Mutating a minibinder against a GST N-terminal domain-containing protein

The target, a GST N-terminal domain-containing protein from Comamonadaceae: MIQLHHYPSTASMAPHILLEELGEPFELVLVDRMRDQQKSPDFLRLNPNGLIPVLIDGDLVLYETAAICLHLCDTRPQAGLAPALGTHERAHFYKWMAWLTNTLQATLIV

The starting binder: MSVKEEFLLELARHIQDLIEYGHNPKTARLFGRIAIPRIKYEIEKGGLNPSEKLEKAIEKLEKKVEEVEKEEKQ

Co-folded model of the target and the binder:
């Protein structure tokens, strides 16, 4: 059972949308940032940075929004979302995945 | 237009082009589904009064995403 630790209107939006796109059964686990649950000992054992999202996929506990999205795309090749390794199309896929998950903070600097 | 607004405009337009002319319209559509709410969030959080150009670009991107989704269900 896939679990996504999330909070509405955060970086967790991208993997949430991706799970819906894949049509895969998943569970949302609310991490209430209004009560600082992301700083709790239980949550810090999942992600020591105290940041959402966190994906739980069997024995895998994975954080970093871009890594989560890449993992989901690469382990569901039948969805046809991730281009083949070693192609220029794959390089652009990396670029856009990283942009959509992380780069808006850096945009304010540029 | 602010630098942030210019960047959001260029992002919306680039994804539109990926949907229209790219090699993988399904993946470009997914990027649109992710980008649209993020662009709207950045406008709202930043207190921006978005230009007509940005509003039209967002609307056009939304329309293109919907069009591809309908084709995928056909």
């Amino acid at each position: 059972m896939i679990q996504l630790h999330h909070y509405p209107s955060t970086a967790s939006m991208a993997p949430h949308i991706l799970l819906e796109e894949l049509g895969e059964p998943f569970e949302l686990v609310l991490v209430d940032r209004m009560r600082d649950q992301q700083k709790s000992p239980d949550f810090l054992r999942l992600n020591p940075n105290g940041l959402i999202p966190v994906l739980i996929d069997g024995d895998l506990v994975l954080y970093e929004t871009a890594a989560i999205c890449l993992h989901l795309c690469d382990t569901r090749p039948q969805a046809g979302l991730a281009p083949a390794l070693g192609t220029h199309e794959r390089a652009h896929f990396y670029k856009w995945m990283a942009w959509l998950t992380n780069t808006l903070q850096a945009t304010l600097i540029v | 237009m602010s630098v942030k607004e210019e960047f959001l405009l260029e992002l919306a337009r680039h994804i539109q082009d990926l949907i229209e002319y790219g090699h993988n319209p399904k993946t470009a559509r997914l990027f649109g589904r992710i980008a649209i709410p993020r662009i709207k969030y950045e406008i709202e959080k930043g207190g921006l009064n978005p230009s007509e150009k940005l509003e039209k670009a967002i609307e056009k991107l939304e329309k293109k995403v919907e069009e591809v989704e309908k084709e995928e269900k056909q």

Every structure and outcome here is a computed prediction, not a laboratory measurement.

Step 1. Is a binder with phenylalanine 7 to tyrosine, asparagine 24 to aspartate and arginine 33 to glutamine worth synthesizing?

Prediction: No, it probably binds worse, and no reliable pose emerges. Originally Phe7 rests on target Trp99 and Thr107, Asn24 hydrogen-bonds to the backbone of target Gly80, and Arg33 forms a salt bridge with target Glu21. Glutamine cannot keep that charge pairing, but any of the three mutations could be responsible.

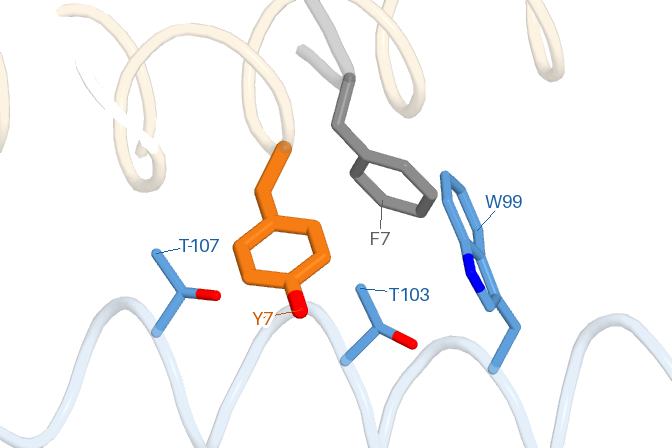
Phenylalanine 7 to tyrosine near target Trp99, Thr103 and Thr107, with the old side chain gray, the new one orange and target residues blue. These views use one predicted model apiece and draw its polar contacts as dashes; the text follows the consensus of the predictions, so the two can differ.

Step 2. Which way does predicted affinity move with phenylalanine 7 to proline?

Prediction: Upward, and the mutation is kept. Position 7, early in the first helix, leaves target Trp99 and lies against Thr107 and Leu108. Binder Leu11 reaches target Leu100, and binder Tyr41 hydrogen-bonds to the backbone of target Ser9. The smaller ring may let the helices settle better.

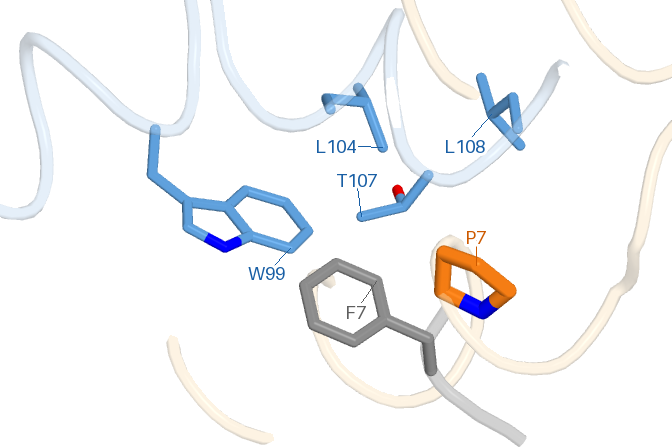
Phenylalanine 7 to proline near target Trp99, Thr107 and Leu108.

Step 3. Is the interaction likely to be reinforced by lysine 26 to valine, leucine 30 to asparagine and proline 37 to leucine?

Prediction: No, likely badly undermined, with no dependable pose. Of these second-helix residues, Lys26 and Pro37 only graze the target, whereas Leu30 nestles against its Leu18, Glu21 and Leu81. A polar amide on that largely greasy patch is a plausible cause, though it is not tested alone.

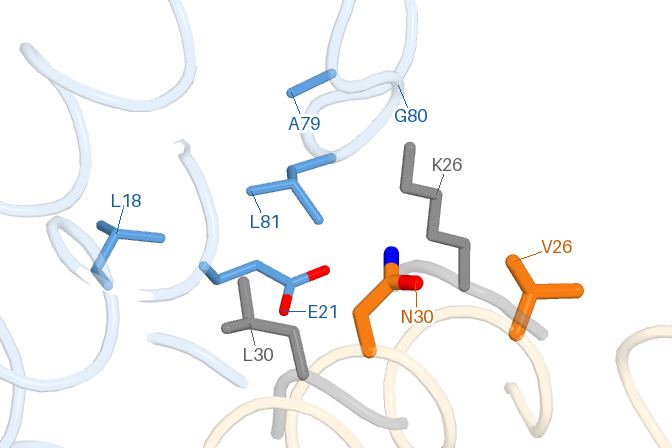
Leucine 30 to asparagine and lysine 26 to valine near target Leu18, Glu21 and Leu81.

Step 4. Is a variant with phenylalanine 31 to methionine, arginine 38 to lysine and tyrosine 41 to phenylalanine worth making?

Prediction: No, it probably binds worse, and its placement is uncertain. In the best design so far, Phe31 fills a hydrophobic patch of target Phe93, Trp96, Met97 and Leu100, while Arg38 and Tyr41 hydrogen-bond to target Gln105 and Ser9. Losing the ring at 31 may matter, but the effects cannot be separated.

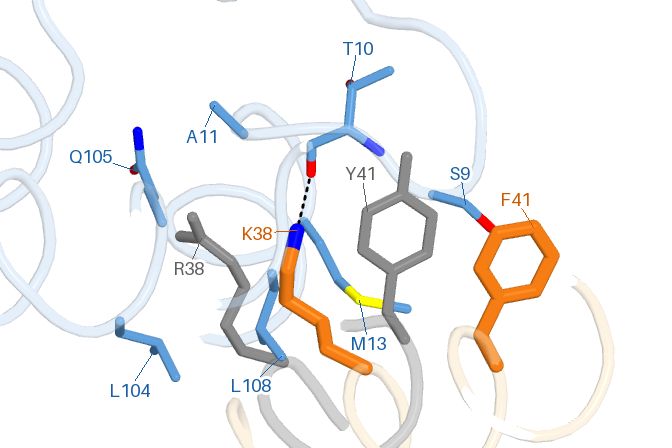
Arginine 38 to lysine and tyrosine 41 to phenylalanine near target Ser9, Met13, Leu104 and Gln105.

Step 5. Where does predicted affinity go with leucine 11 to glutamine?

Prediction: It stays about level, so Leu11 remains. Leucine contacts target Trp96, Trp99 and Leu100; glutamine, in a shifted pose, hydrogen-bonds to Trp99 and Thr107. These bonds may offset lost packing and the loss of binder Tyr41's bond to target Ser9.

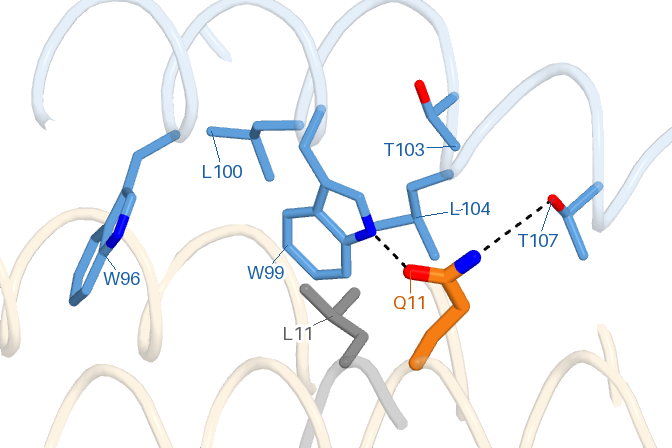
Leucine 11 to glutamine near target Trp96, Trp99, Leu100 and Thr107.

Step 6. Is arginine 38 to methionine likely to strengthen the interaction?

Prediction: Yes, greatly, and it is carried forward. Arginine touches target Leu104 and hydrogen-bonds to Gln105. With the pose shifted, methionine fits among Met13, Ala14, Leu100, Leu104, Gln105 and Leu108. This mostly nonpolar pocket appears to prefer a flexible, uncharged chain.

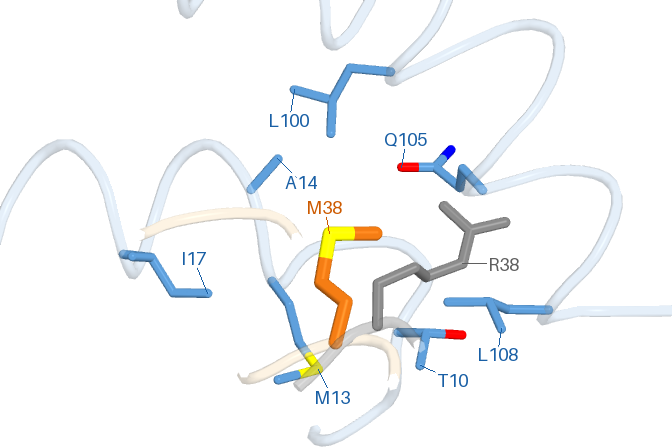
Arginine 38 to methionine near target Met13, Ala14, Leu100 and Leu108.

Step 7. Is the arginine 29 to histidine variant worth synthesizing?

Prediction: No, it probably binds far worse. Arg29, on the second helix, forms a salt bridge with target Glu21, while histidine makes no lasting contact. It is likely too short and too weakly charged to substitute.

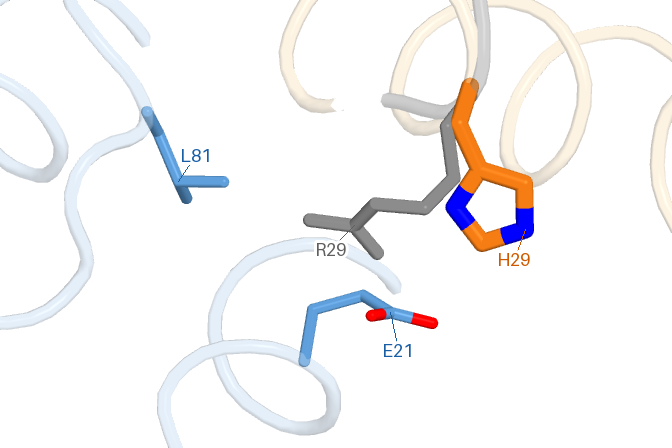
Arginine 29 to histidine near target Glu21 and Leu81.

Step 8. Which way does predicted affinity move with lysine 4 to asparagine, phenylalanine 31 to tyrosine and alanine 35 to asparagine?

Prediction: Sharply downward, without a trustworthy pose. Lys4 has no stable contact to lose, but Phe31 occupies its hydrophobic patch and Ala35 sits against target Trp99. Added bulk and polarity at either site could explain the drop.

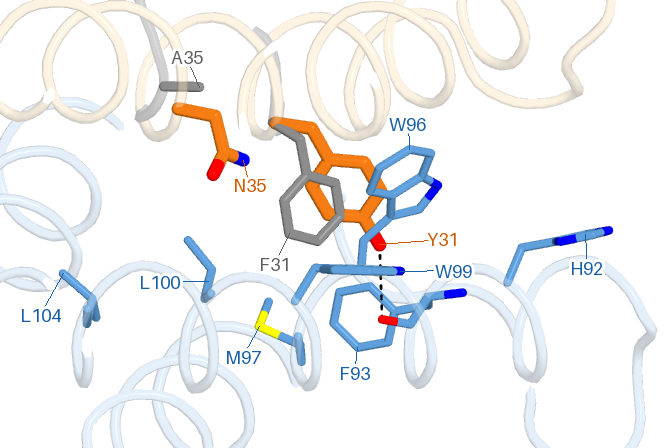
Phenylalanine 31 to tyrosine and alanine 35 to asparagine near target Phe93, Trp96 and Trp99.

Step 9. Is the interaction likely to be reinforced by asparagine 24 to aspartate alone?

Prediction: No, likely severely undermined. Asn24, in the loop before the second helix, only brushes target Glu89, and aspartate holds no contact. Binder Leu11 and His14 also lose target Trp99. Repulsion from Glu89 is possible, but such slight contact explains little.

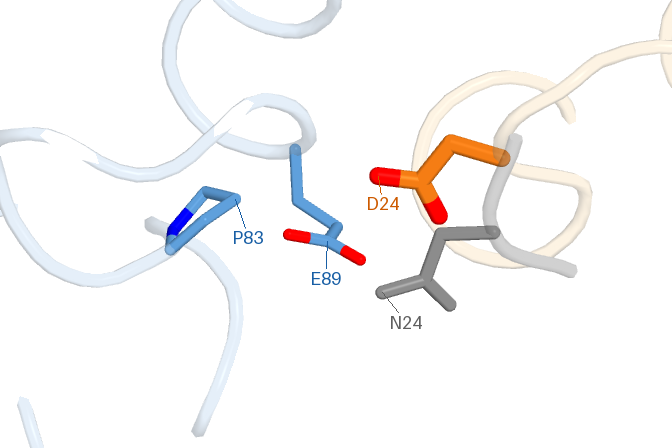
Asparagine 24 to aspartate near target Pro83 and Glu89.

Step 10. Is a variant with proline 7 to phenylalanine, tyrosine 41 to phenylalanine and glutamate 42 to alanine worth making?

Prediction: No, it probably binds much worse. Phe7 contacts target Thr107 and Leu108, where proline only skims Thr107. However, position 41 loses target Met13 and a backbone hydrogen bond to Pro8, and position 42 loses its bond to target Thr10. Reversing the earlier proline mutation may also contribute.

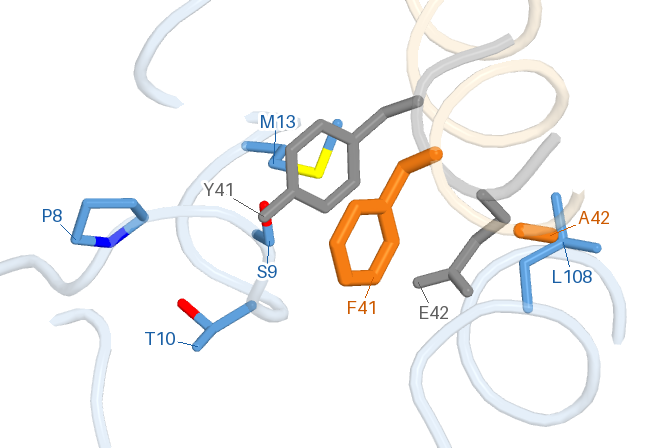
Tyrosine 41 to phenylalanine and glutamate 42 to alanine near target Pro8, Thr10, Met13 and Leu108.

Step 11. Where does predicted affinity go with glutamate 42 to valine?

Prediction: Steeply downward. Valine keeps target Leu108 and adds Leu104, but gives up the hydrogen bond to Thr10, and the pose shifts. The extra hydrophobic contact apparently cannot replace glutamate, and valine's branching is also less suited to a helix.

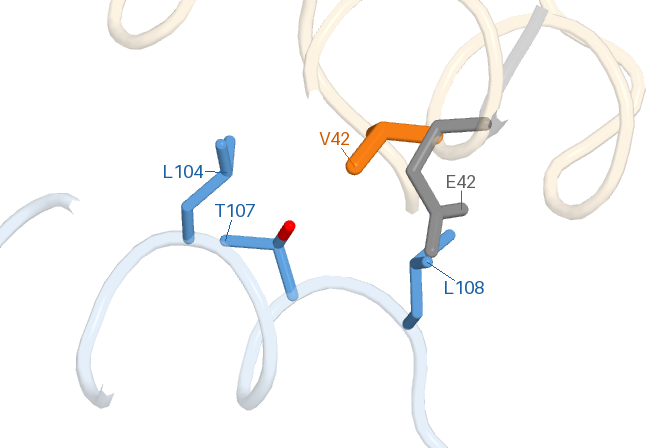
Glutamate 42 to valine near target Leu104, Thr107 and Leu108, with the old binder laid onto the new pose.

Step 12. Is the interaction likely to be reinforced by histidine 14 to glutamine, histidine 23 to threonine and tyrosine 41 to phenylalanine?

Prediction: Yes, likely reinforced, and all three are kept. Gln14, on the first helix, adds a hydrogen bond to the contact histidine has with target Trp99. Loop position 23 trades target His92 for a light touch on Trp96. Phe41 drops the bond to target Pro8 but lies along Ser9, Thr10 and Met13. The credit belongs to the set, especially as Phe41 also appears in two weaker combinations.

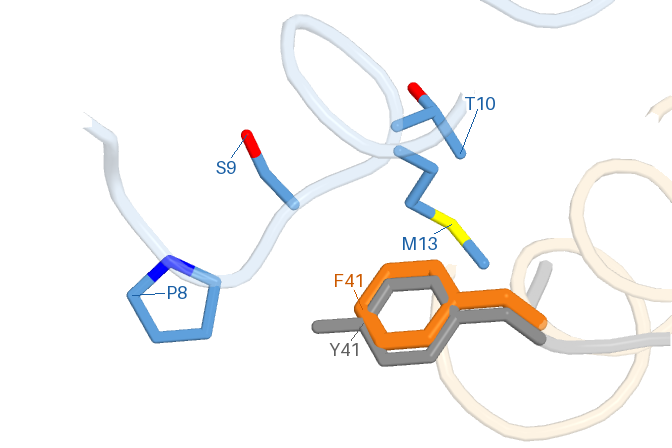
Tyrosine 41 to phenylalanine near target Pro8, Ser9, Thr10 and Met13.

Step 13. Is the isoleucine 39 to leucine variant worth synthesizing?

Prediction: No, it probably binds worse. Ile39, on the second helix, presses against target Leu104, while leucine only grazes Leu104 and Leu108. Since the two are isomers, the position of the branch seems to matter.

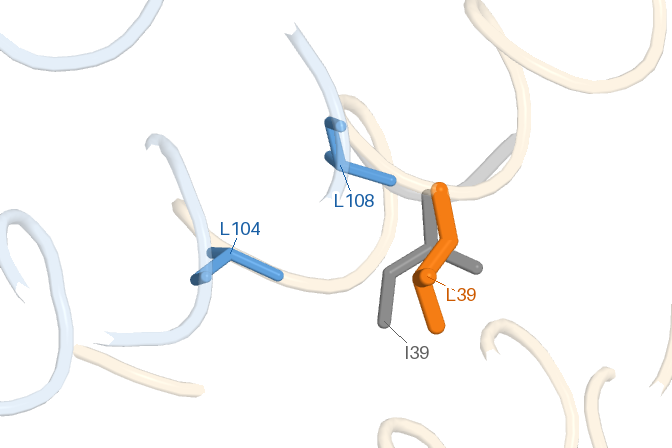
Isoleucine 39 to leucine near target Leu104 and Leu108.

Step 14. Which way does predicted affinity move with leucine 11 to methionine, leucine 18 to phenylalanine and phenylalanine 31 to valine?

Prediction: Downward. Met11 exchanges target Leu108 for Trp99 and Thr103, and Phe18 stays on target Trp96. Val31 gains target Trp99 but loses Phe93, Met97 and Leu100. An underfilled patch is a reasonable suspect, though the mutations come together.

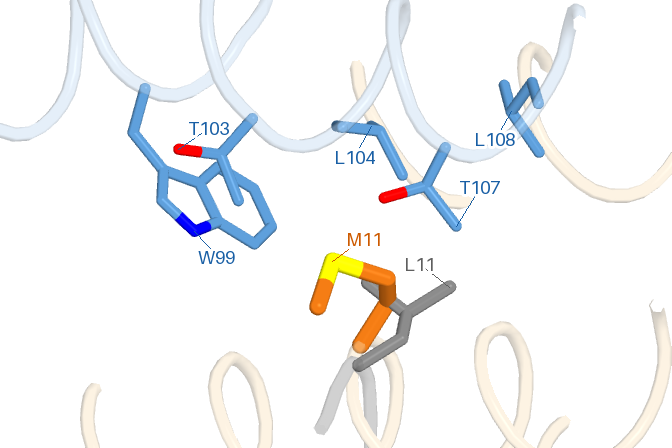
Leucine 11 to methionine near target Trp99, Thr103, Leu104 and Leu108.

Step 15. Is methionine 38 to phenylalanine likely to strengthen the interaction?

Prediction: No, it likely weakens it greatly. The ring keeps target Met13, Ala14 and Leu104 but swaps Leu108 for Ala11, and binder Ile39 and Phe41 lose target Leu104 and Thr10, respectively. A rigid ring probably fits the pocket poorly and displaces its neighbors.

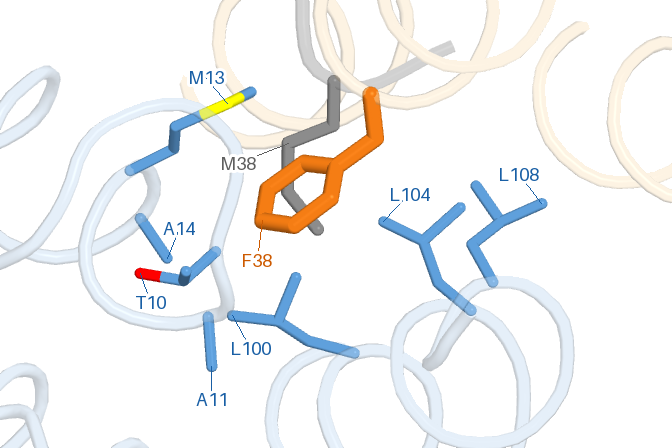
Methionine 38 to phenylalanine near target Ala11, Met13, Leu104 and Leu108.

Step 16. Is the methionine 38 to glutamate variant worth making?

Prediction: No, it probably binds worse. Glutamate retains target Met13 and Leu104 but loses Ala14 and Leu108. As with arginine, charge seems unwelcome here, although it costs less than the phenylalanine ring.

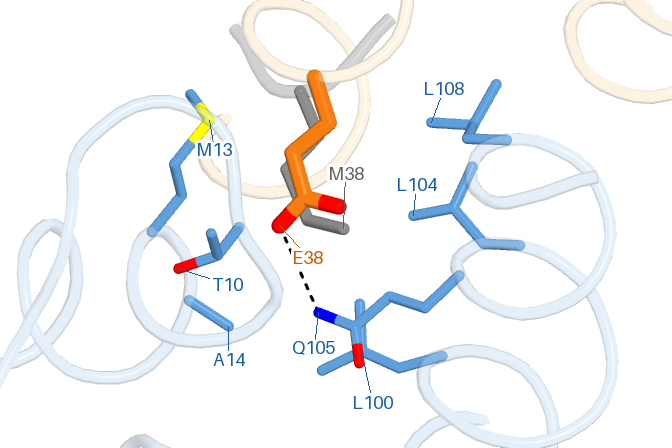
Methionine 38 to glutamate near target Met13, Ala14, Leu104 and Leu108.

Step 17. Where does predicted affinity go with leucine 11 to valine, leucine 18 to isoleucine and glutamate 42 to glutamine?

Prediction: Far downward. Val11 trades target Leu108 for Trp99, Ile18 adds Trp99 to its Trp96 contact, and Gln42 gains a hydrogen bond to the backbone of target Leu108. Meanwhile, binder Thr27 loses target Phe93 and Trp96, and binder Ala35 loses Trp99. Those losses may outweigh the gains, but no single cause is isolated.

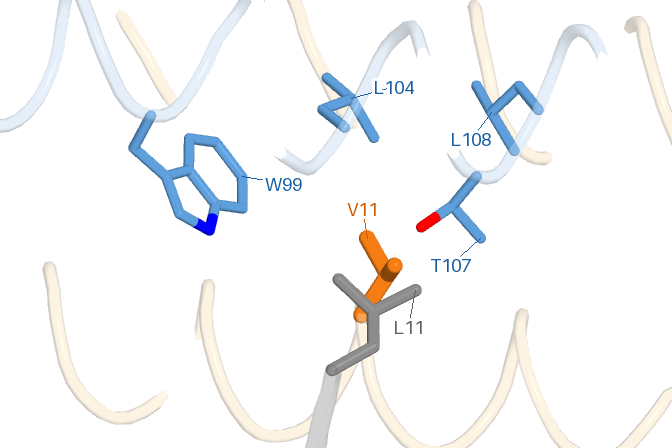
Leucine 11 to valine near target Trp99, Leu104, Thr107 and Leu108.

The best design overall comes from step 12 and carries Pro7, Gln14, Thr23, Met38 and Phe41. It has a confidently modelled interface and is predicted to bind far better than the start.

Its sequence: MSVKEEPLLELARQIQDLIEYGTNPKTARLFGRIAIPMIKFEIEKGGLNPSEKLEKAIEKLEKKVEEVEKEEKQ

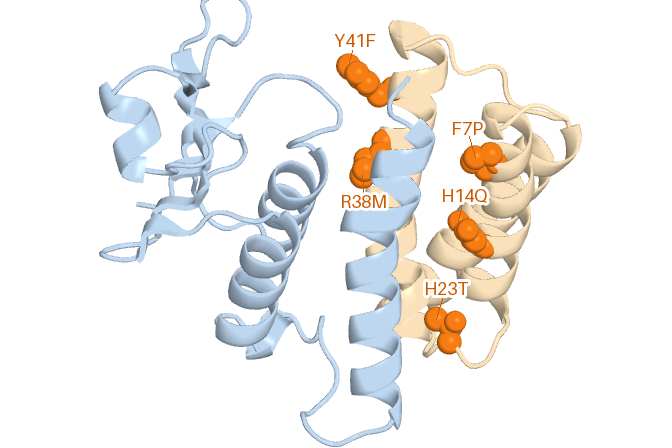
The final complex, with the target pale blue, the binder pale orange and side chains that differ from the start as orange spheres.

The predictions favor a binder whose second helix carries most of the interface: flexible, nonpolar Met38 among target Met13, Ala14, Leu104 and Leu108, branched Ile39 on Leu104, and positively charged Arg29 paired with Glu21. With less direct evidence, they support aromatic Phe31 on the patch around target Phe93 and Trp96, hydrophobic Leu30 on Leu81, small Ala35 on Trp99, Phe41 along Ser9, Thr10 and Met13, and Arg33 as another partner for Glu21. On the first helix, they favor proline over phenylalanine at 7, leucine or glutamine at 11, and, as part of a set, Gln14 bonding to target Trp99.

They disfavor charge or a ring at binder position 38, histidine at 29, aspartate at 24 and leucine at 39. Glu42 is best retained, since every variant replacing it is predicted to bind far worse, although only valine is tested alone.